The YdhG-like domain-containing protein from Sinomonas poses a problem of mixed chemistry. Its site spans helices, strands and loops, with aromatic and aliphatic side chains lying among acids and bases. A binder must cover nonpolar surface without stranding a charge away from water.

Target sequence: MGSIEYGLGFTLDAIDDVELRQVQGAVLERLLDGKPMWLAAGQEGKGLTLFLNPSSQLVFKYSSAPIPDVDQRRVDVYRALIAKFGGIFINHGVVPDEDAMVDAVSEDLGTGGRAGDEGR

The starting minibinder had 81 residues: SPPIKELIYGVLKNELGYISKEQAREFARKFREFKERLKERKSASFEFQGYKVEVIKRGDEVEFVIYDPNGKEVLREKRKR

The two are predicted to dock like this:
């Protein structure tokens, strides 16, 4: 489980390391582009929202090394959400190991995709 | 371009604010069944937690629309097949 430190002394913890890596990619891209965003986290109707801008003090902490690889397709999803809504919502404290339950069969909608998509 | 399944799921997650493990499994199942219907049809839709996801094939393009529970469009995307 990873975390995000915001400013001095605030920590948003219990974030899946793989998800955190993709969130880091999208957040840094947005902020380096000089634009603000919100980052919200919630667990069963409880939540918080952080306002982020290029001057925000952020630390992305991972629970192990090496840190997860960037999956550019997932970063692209977060980028689109940030562009459309101004921010993203991440699950806090409930992190499924089960990206496989929502895994990408990205180009197969409407043209047939199936089991047999090999390792990537 | 973002993967369609993940984009739709991400939009729904942003709209709902939280998706449980059970809800994620429900989404995955409904999305799979929806893909199967699209193999033999030009359009299909499914509902998830009050939201409607609709896809329409138009020649070499596919159009995706998501509606909130009040029927308001929250996403419209076109992709080349």
């Amino acid at each position: 489980m990873g975390s995000i430190e915001y400013g001095l002394g605030f920590t948003l913890d219990a974030i899946d390391d793989v998800e955190l890596r993709q969130v880091q990619g999208a957040v840094l891209e947005r902020l380096l582009d000089g634009k603000p965003m919100w980052l919200a986290a919630g667990q069963e109707g409880k939540g918080l929202t952080l306002f982020l801008n290029p001057s925000s003090q952020l630390v992305f902490k991972y629970s192990s090394a090496p840190i997860p690889d960037v999956d550019q397709r997932r970063v692209d999803v977060y980028r689109a959400l940030i562009a459309k809504f101004g921010g993203i919502f991440i699950n806090h404290g409930v992190v499924p190991d089960e990206d496989a339950m929502v895994d990408a069969v990205s180009e197969d909608l409407g043209t047939g995709g199936r089991a047999g998509d090999e390792g990537r | 371009s973002p993967p369609i399944k993940e984009l739709i799921y991400g939009v729904l997650k942003n709209e709902l604010g939280y998706i449980s493990k059970e809800q994620a499994r429900e989404f995955a199942r409904k999305f799979r069944e929806f893909k199967e219907r699209l193999k033999e049809r030009k359009s299909a839709s499914f509902e998830f937690q009050g939201y409607k996801v609709e896809v329409i094939k138009r020649g070499d393009e596919v159009e995706f629309v998501i509606y909130d529970p009040n029927g308001k469009e929250v996403l419209r995307e076109k992709r080349k097949r």

Every structure and binding outcome here was predicted, and none was measured. Each variant was made from, and compared with, the best design so far, called the reference. The first reference was the starting design, which the model could not dock with confidence.

## Variant 1

Changing the binder's P to F at position 3, E to D at 6 and A to G at 24 left the ranking about the same. An aromatic ring in the opening loop, a shorter acid in helix 1 and a flexible glycine in helix 2 produced no reliable pose, and none was kept.

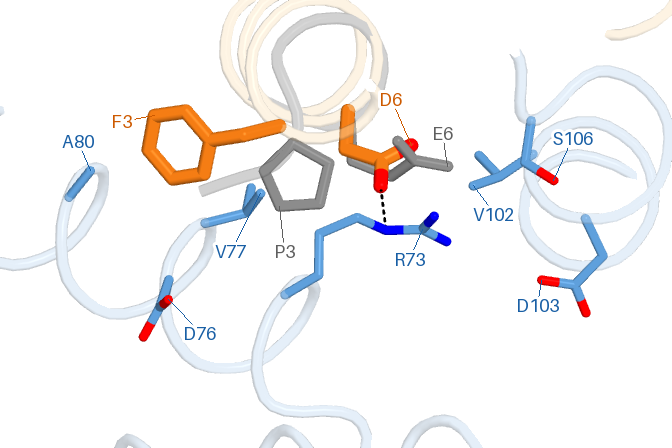
P to F at 3 and E to D at 6 with target R73, V77 and D103; old side chains are gray, new ones orange and target residues blue. Throughout, dashed lines are the polar contacts of just the one model drawn; only those that persist from model to model count as bonds in the text.

## Variant 2

With K to A at position 5 and Y to F at 9, the binder was about as likely to bind, by the model. Helix 1 lost a charge and a hydroxyl, but its placement remained uncertain. The reference stood.

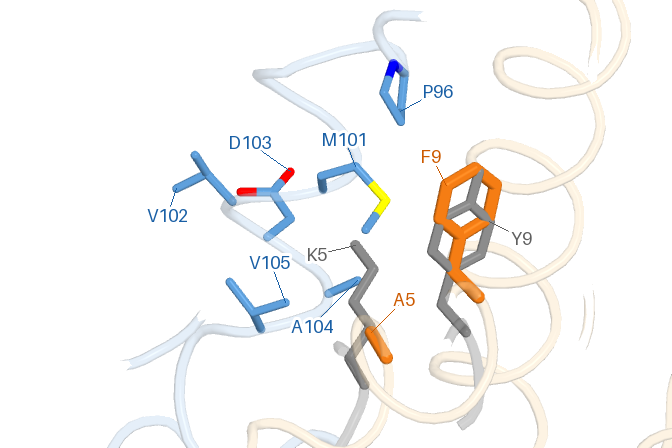
K to A at 5 and Y to F at 9, with target M101 and A104.

## Variant 3

Y to D at position 9, G to N at 10 and I to L at 19 were neither favored nor disfavored by the calculation. Adding polar groups to helix 1 and reshaping a side chain in the following loop settled no pose, so these were dropped.

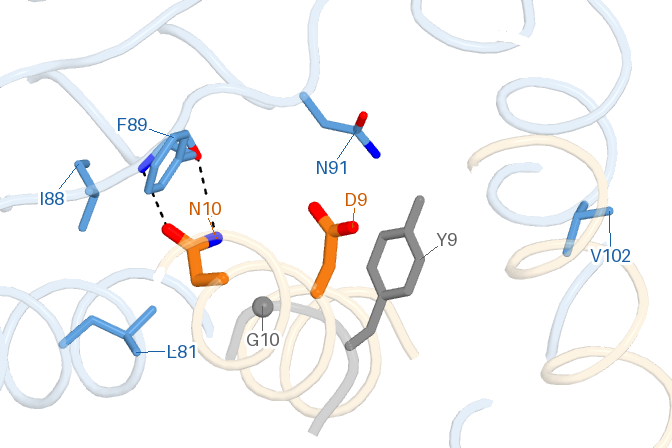
Y to D at 9 and G to N at 10, with target L81 and F89.

## Variant 4

K to A at position 5, paired with V to M at 11, ranked about level with the reference. Methionine offered helix 1 a longer, more flexible nonpolar group, yet docking stayed unresolved. Neither change was retained.

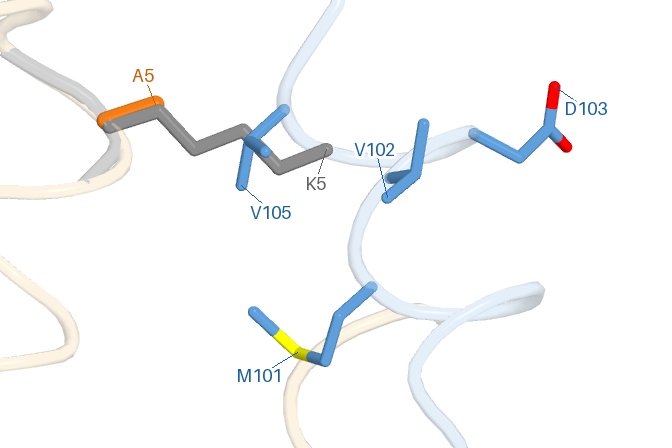
K to A at 5, with target M101 and D103.

## Variant 5

The calculation disfavored L to R at position 7 with N to S at 14. Putting a charge in place of leucine may have spoiled a nonpolar face of helix 1, but there were no trustworthy contacts to check this against. Both were discarded.

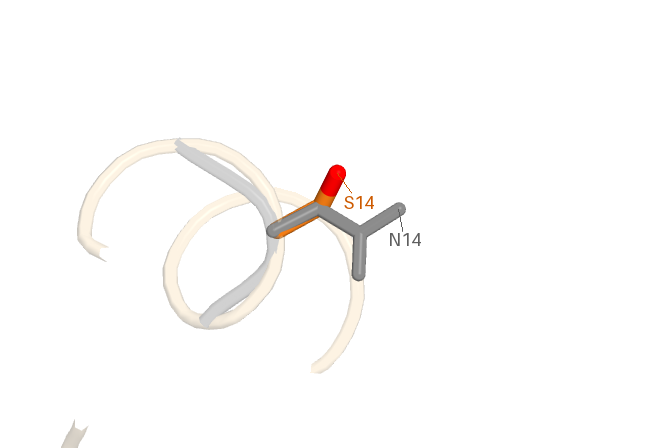
N to S at 14, old binder overlaid on the new pose, with no target residue near enough to draw.

## Variant 6

I to T at position 4 and G to I at 17 ranked lower and were rejected. Helix 1 became more polar, and the loop after it lost glycine's backbone freedom. With neither design confidently placed, the cause remained open.

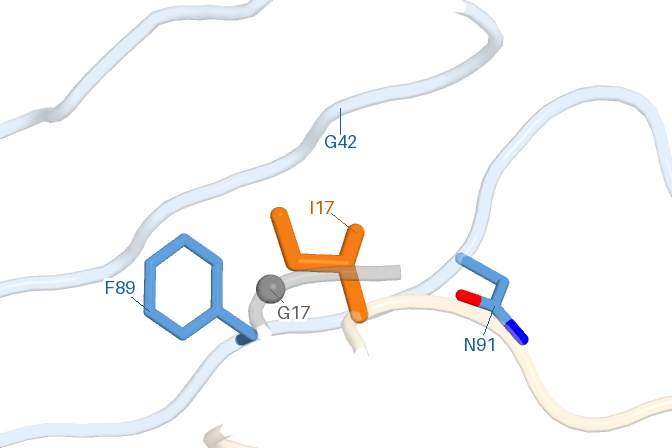
G to I at 17, with target G42, F89 and N91.

## Variant 7

N to Q at position 14, E to Q at 15 and I to V at 19 made little difference to the ranking. These conservative changes kept the end of helix 1 polar and gave no dependable pose. The starting design remained the reference.

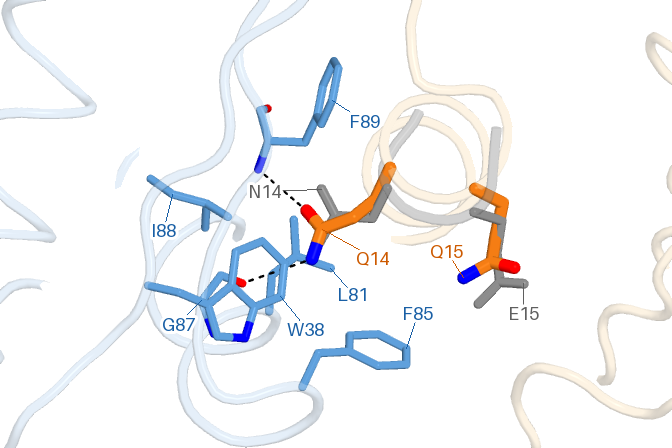
N to Q at 14 and E to Q at 15, with target W38, F85 and I88.

## Variant 8

P to D at position 3 and K to Q at 35 made the binder more likely to bind, by the model. A confident pose appeared, with binder D3 in the opening loop grazing target V77, and binder Q35 in helix 2 brushing target D108 and L109. Such light contacts hardly explained the gain, and neither change could be credited alone. This became the reference.

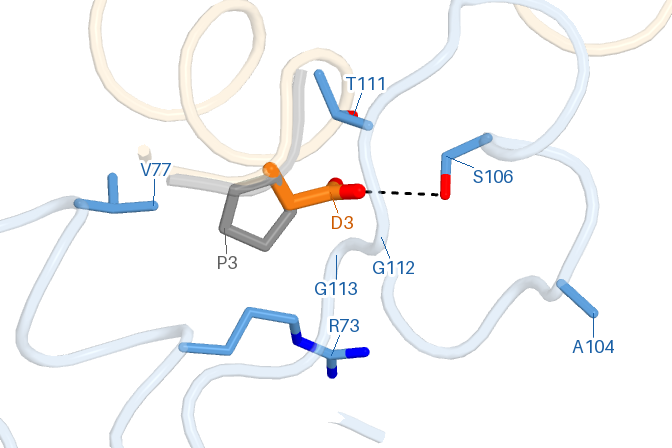
P to D at 3, with target R73, V77 and S106.

## Variant 9

The modelled interaction got stronger with N to I at position 14 and A to Q at 24. Binder N14 had hydrogen-bonded to the backbone of target G87 and F89 and rested against I88. Isoleucine instead packed against target W38, L81 and F85, a cluster well suited to a branched hydrocarbon.

In helix 2, binder A24 had only skimmed target A100, whereas glutamine lay against target D97 and hydrogen-bonded to its backbone. Either change could have driven the improvement, and both entered the reference.

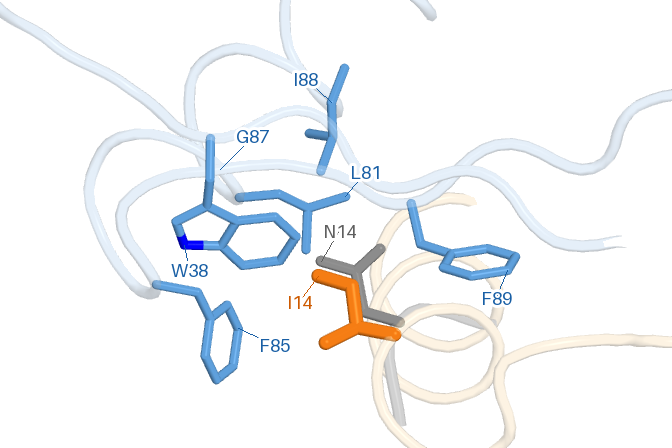
N to I at 14, with target W38, L81 and F85.

## Variant 10

I to P at position 14 and R to E at 25 ranked far lower. The pose became uncertain, taking with it binder I14's nonpolar packing and binder R25's contacts with target D97 and A100. Proline probably distorted helix 1, while glutamate put an acid where arginine had formed a salt bridge with D97. Neither was kept.

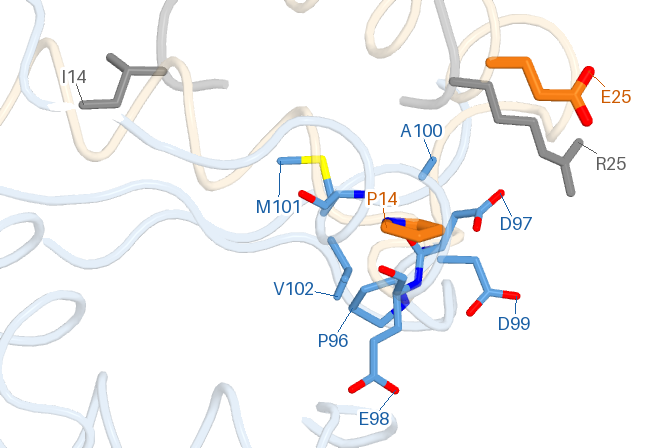
I to P at 14 and R to E at 25, overlaid on the earlier pose, with target D97 and A100.

## Variant 11

After I to Y at position 14 and R to K at 25, the binder was much less likely to bind, by the model. No reliable pose survived, although lysine preserved the positive charge. Tyrosine may have been too bulky for the space beside target W38, L81 and F85, or lysine may have imitated arginine poorly at target D97. The reference was unchanged.

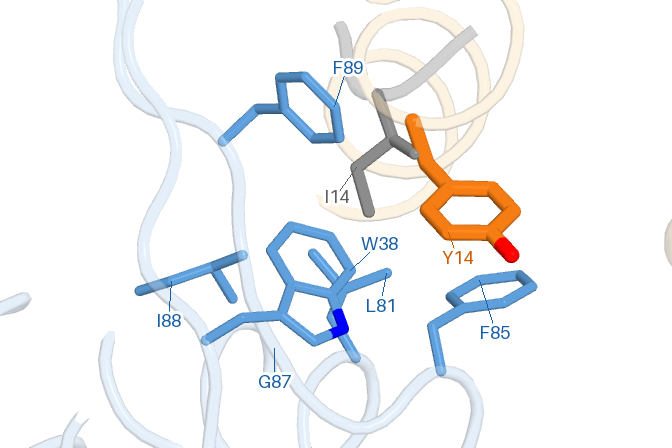
I to Y at 14, with target W38, L81 and F85.

## Variant 12

G to V at position 10 with K to E at 39 was strongly disfavored by the calculation and set aside. Binder G10 had just touched target L81, and binder K39 in helix 2 had made a backbone hydrogen bond with target R120. Confident docking vanished, perhaps because valine crowded L81, though the charge reversal could also have mattered.

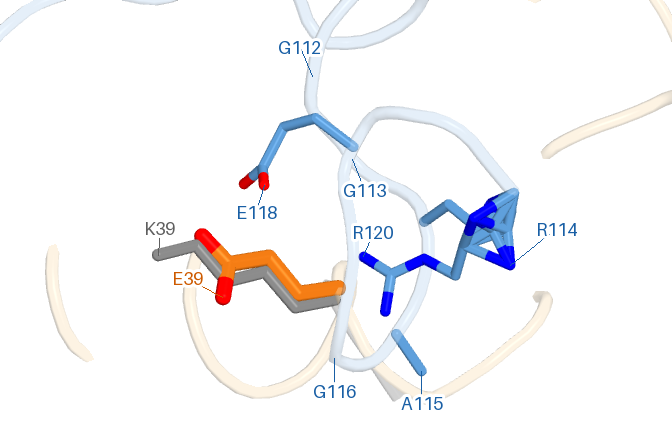
K to E at 39, overlaid on the earlier pose, with target E118 and R120.

## Variant 13

K to A at position 5 and Y to F at 9, tried on the current reference, made the modelled interaction much weaker. Binder K5 had packed against target A104 and binder Y9 against target M101, but the variant could not be placed and was dropped. The same pair had been neutral in variant 2, presumably because there was then no settled interface to lose.

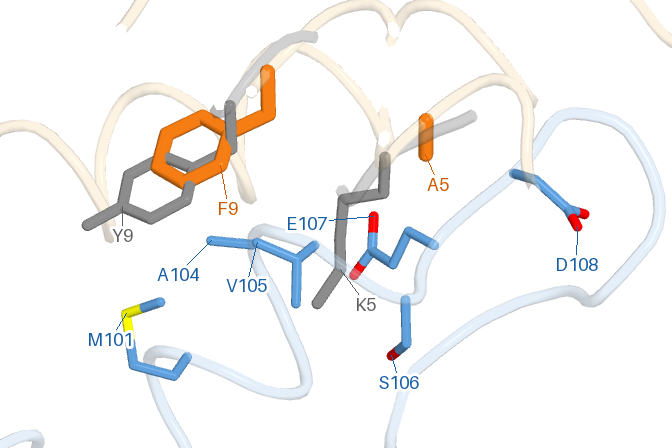
K to A at 5 and Y to F at 9, with target M101, A104 and V105.

## Variant 14

D to P at position 3, V to A at 11 and P to K at 69 ranked about the same. Proline packed against target R73 and V77, where aspartate had grazed V77 and S106, suggesting that the acid was dispensable. Binder A11 touched target F85 as valine had, and loop position 69 still made no lasting contact. Binder K13 gained packing against target F89, but the reference stayed.

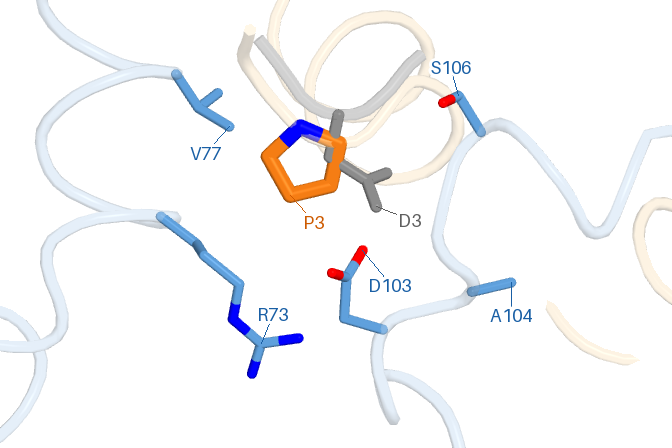
D to P at 3, with target R73, V77 and S106.

## Variant 15

S to D at position 1, G to M at 10 and K to A at 13 ranked far lower and were discarded. Binder S1 had no steady partner, so the likelier causes of the lost pose lay in helix 1. Alanine removed binder K13's salt bridge with target E19, and methionine, like valine earlier, added bulk where glycine had approached target L81.

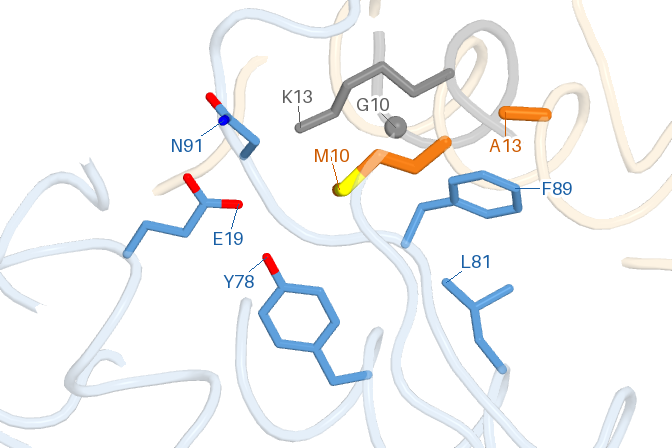
G to M at 10 and K to A at 13, with target E19 and L81.

## Variant 16

The calculation strongly favored V to A at position 11, F to M at 34 and F to Y at 64, which together made the new reference. Binder A11 kept the contact with target F85. In helix 2, methionine gave up phenylalanine's packing against target L109, while position 64 in strand 3 had no steady target contact before or after.

Elsewhere, binder P2 gained target A80 and binder K13 gained target F89, while binder I4 and Y18 left target L109 and V94, respectively. Alanine at 11 had brought no gain in variant 14's combination, so positions 34 and 64 may have helped by adjusting the binder's own packing. The contacts did not settle this.

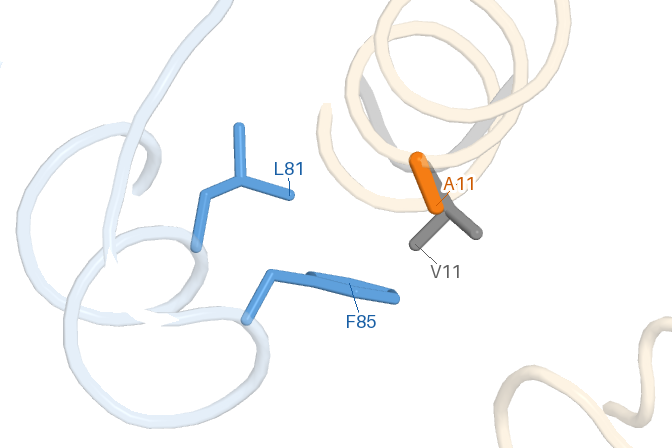
V to A at 11, old binder overlaid on the new pose, with target L81 and F85.

## Variant 17

With K to Y at position 5 and A to N at 28, the modelled interaction got far weaker. Both original residues had lightly touched target D103; now tyrosine packed against target M101 and asparagine, in helix 2, against target A100. The pose shifted, pulling binder P2 from target D76 and V77, and binder I14 from target I88. The new contacts apparently did not repay those losses, and the reference held.

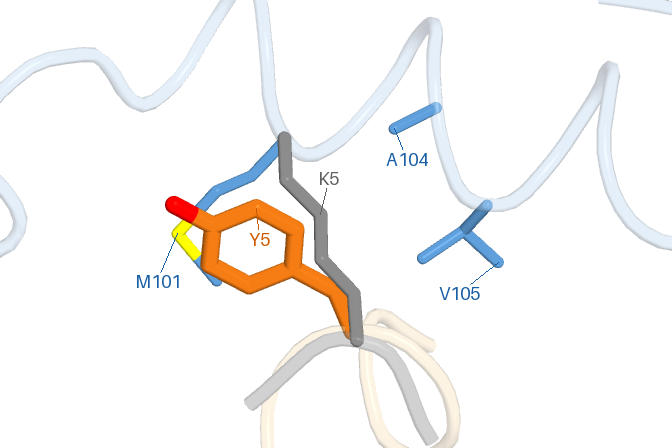
K to Y at 5, old binder overlaid on the new pose, with target M101 and A104.

## Variant 18

P to R at position 2 and E to K at 6 left the binder far less likely to bind, by the model. Arginine traded proline's packing against target D76, V77 and A80 for a salt bridge with target E107. Lysine kept the contact with target V77 and paired with target D103, but sat near the like charge of target R74.

As the pose moved, binder K5 gained target V102, while binder I14 lost target I88 and binder L75 lost target F85. The salt bridges seemingly could not offset the repulsion and lost packing, and neither change was kept.

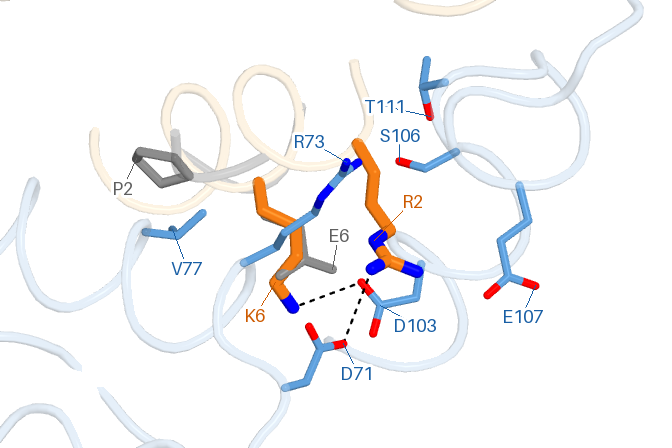
P to R at 2 and E to K at 6, old binder overlaid on the new pose, with target R74, D103 and E107.

## What the target wants

Variant 16 was the best design overall, ranking far above the start with a confidently predicted interface. It carried binder D3, A11, I14, Q24, M34, Q35 and Y64.

Final sequence: SPDIKELIYGALKIELGYISKEQQREFARKFREMQERLKERKSASFEFQGYKVEVIKRGDEVEYVIYDPNGKEVLREKRKR

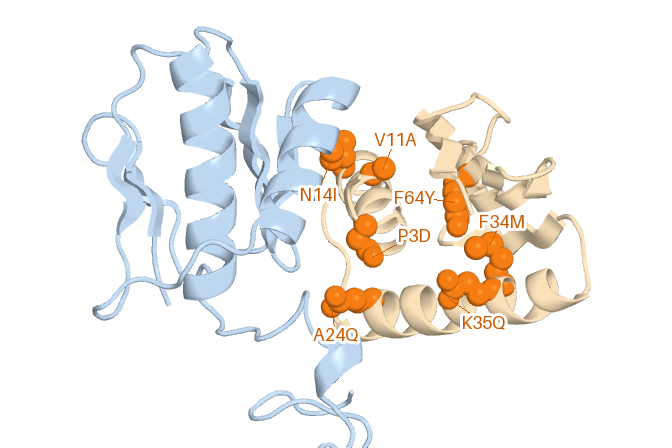
The whole final complex, with the target pale blue, the binder pale orange and side chains that differ from the start as orange spheres.

The predictions favored a nonpolar face on helix 1: binder L7 against target A80 and L81, a small nonpolar residue at 11 against target F85, and a branched hydrocarbon at 14 among target W38, L81, F85 and I88. From strand 4, binder V74 and L75 also covered target F85, while binder E77 formed a salt bridge with target K84.

Around that core, the favored design placed binder P2 against target D76, V77 and A80, and binder E6 against target V77. Binder K13 lay on target F89, binder Y18 on target Q43 and E44, and binder Q24 on target A100.

Because changes came in groups, the warnings remain inferences. The predictions favored keeping glycine at binder position 10, lysine at 5 and 13, and arginine at 25. They argued against proline or tyrosine at 14, positive charges at 2 and 6, and any new peripheral contact that pulls the binder off the target's nonpolar cluster.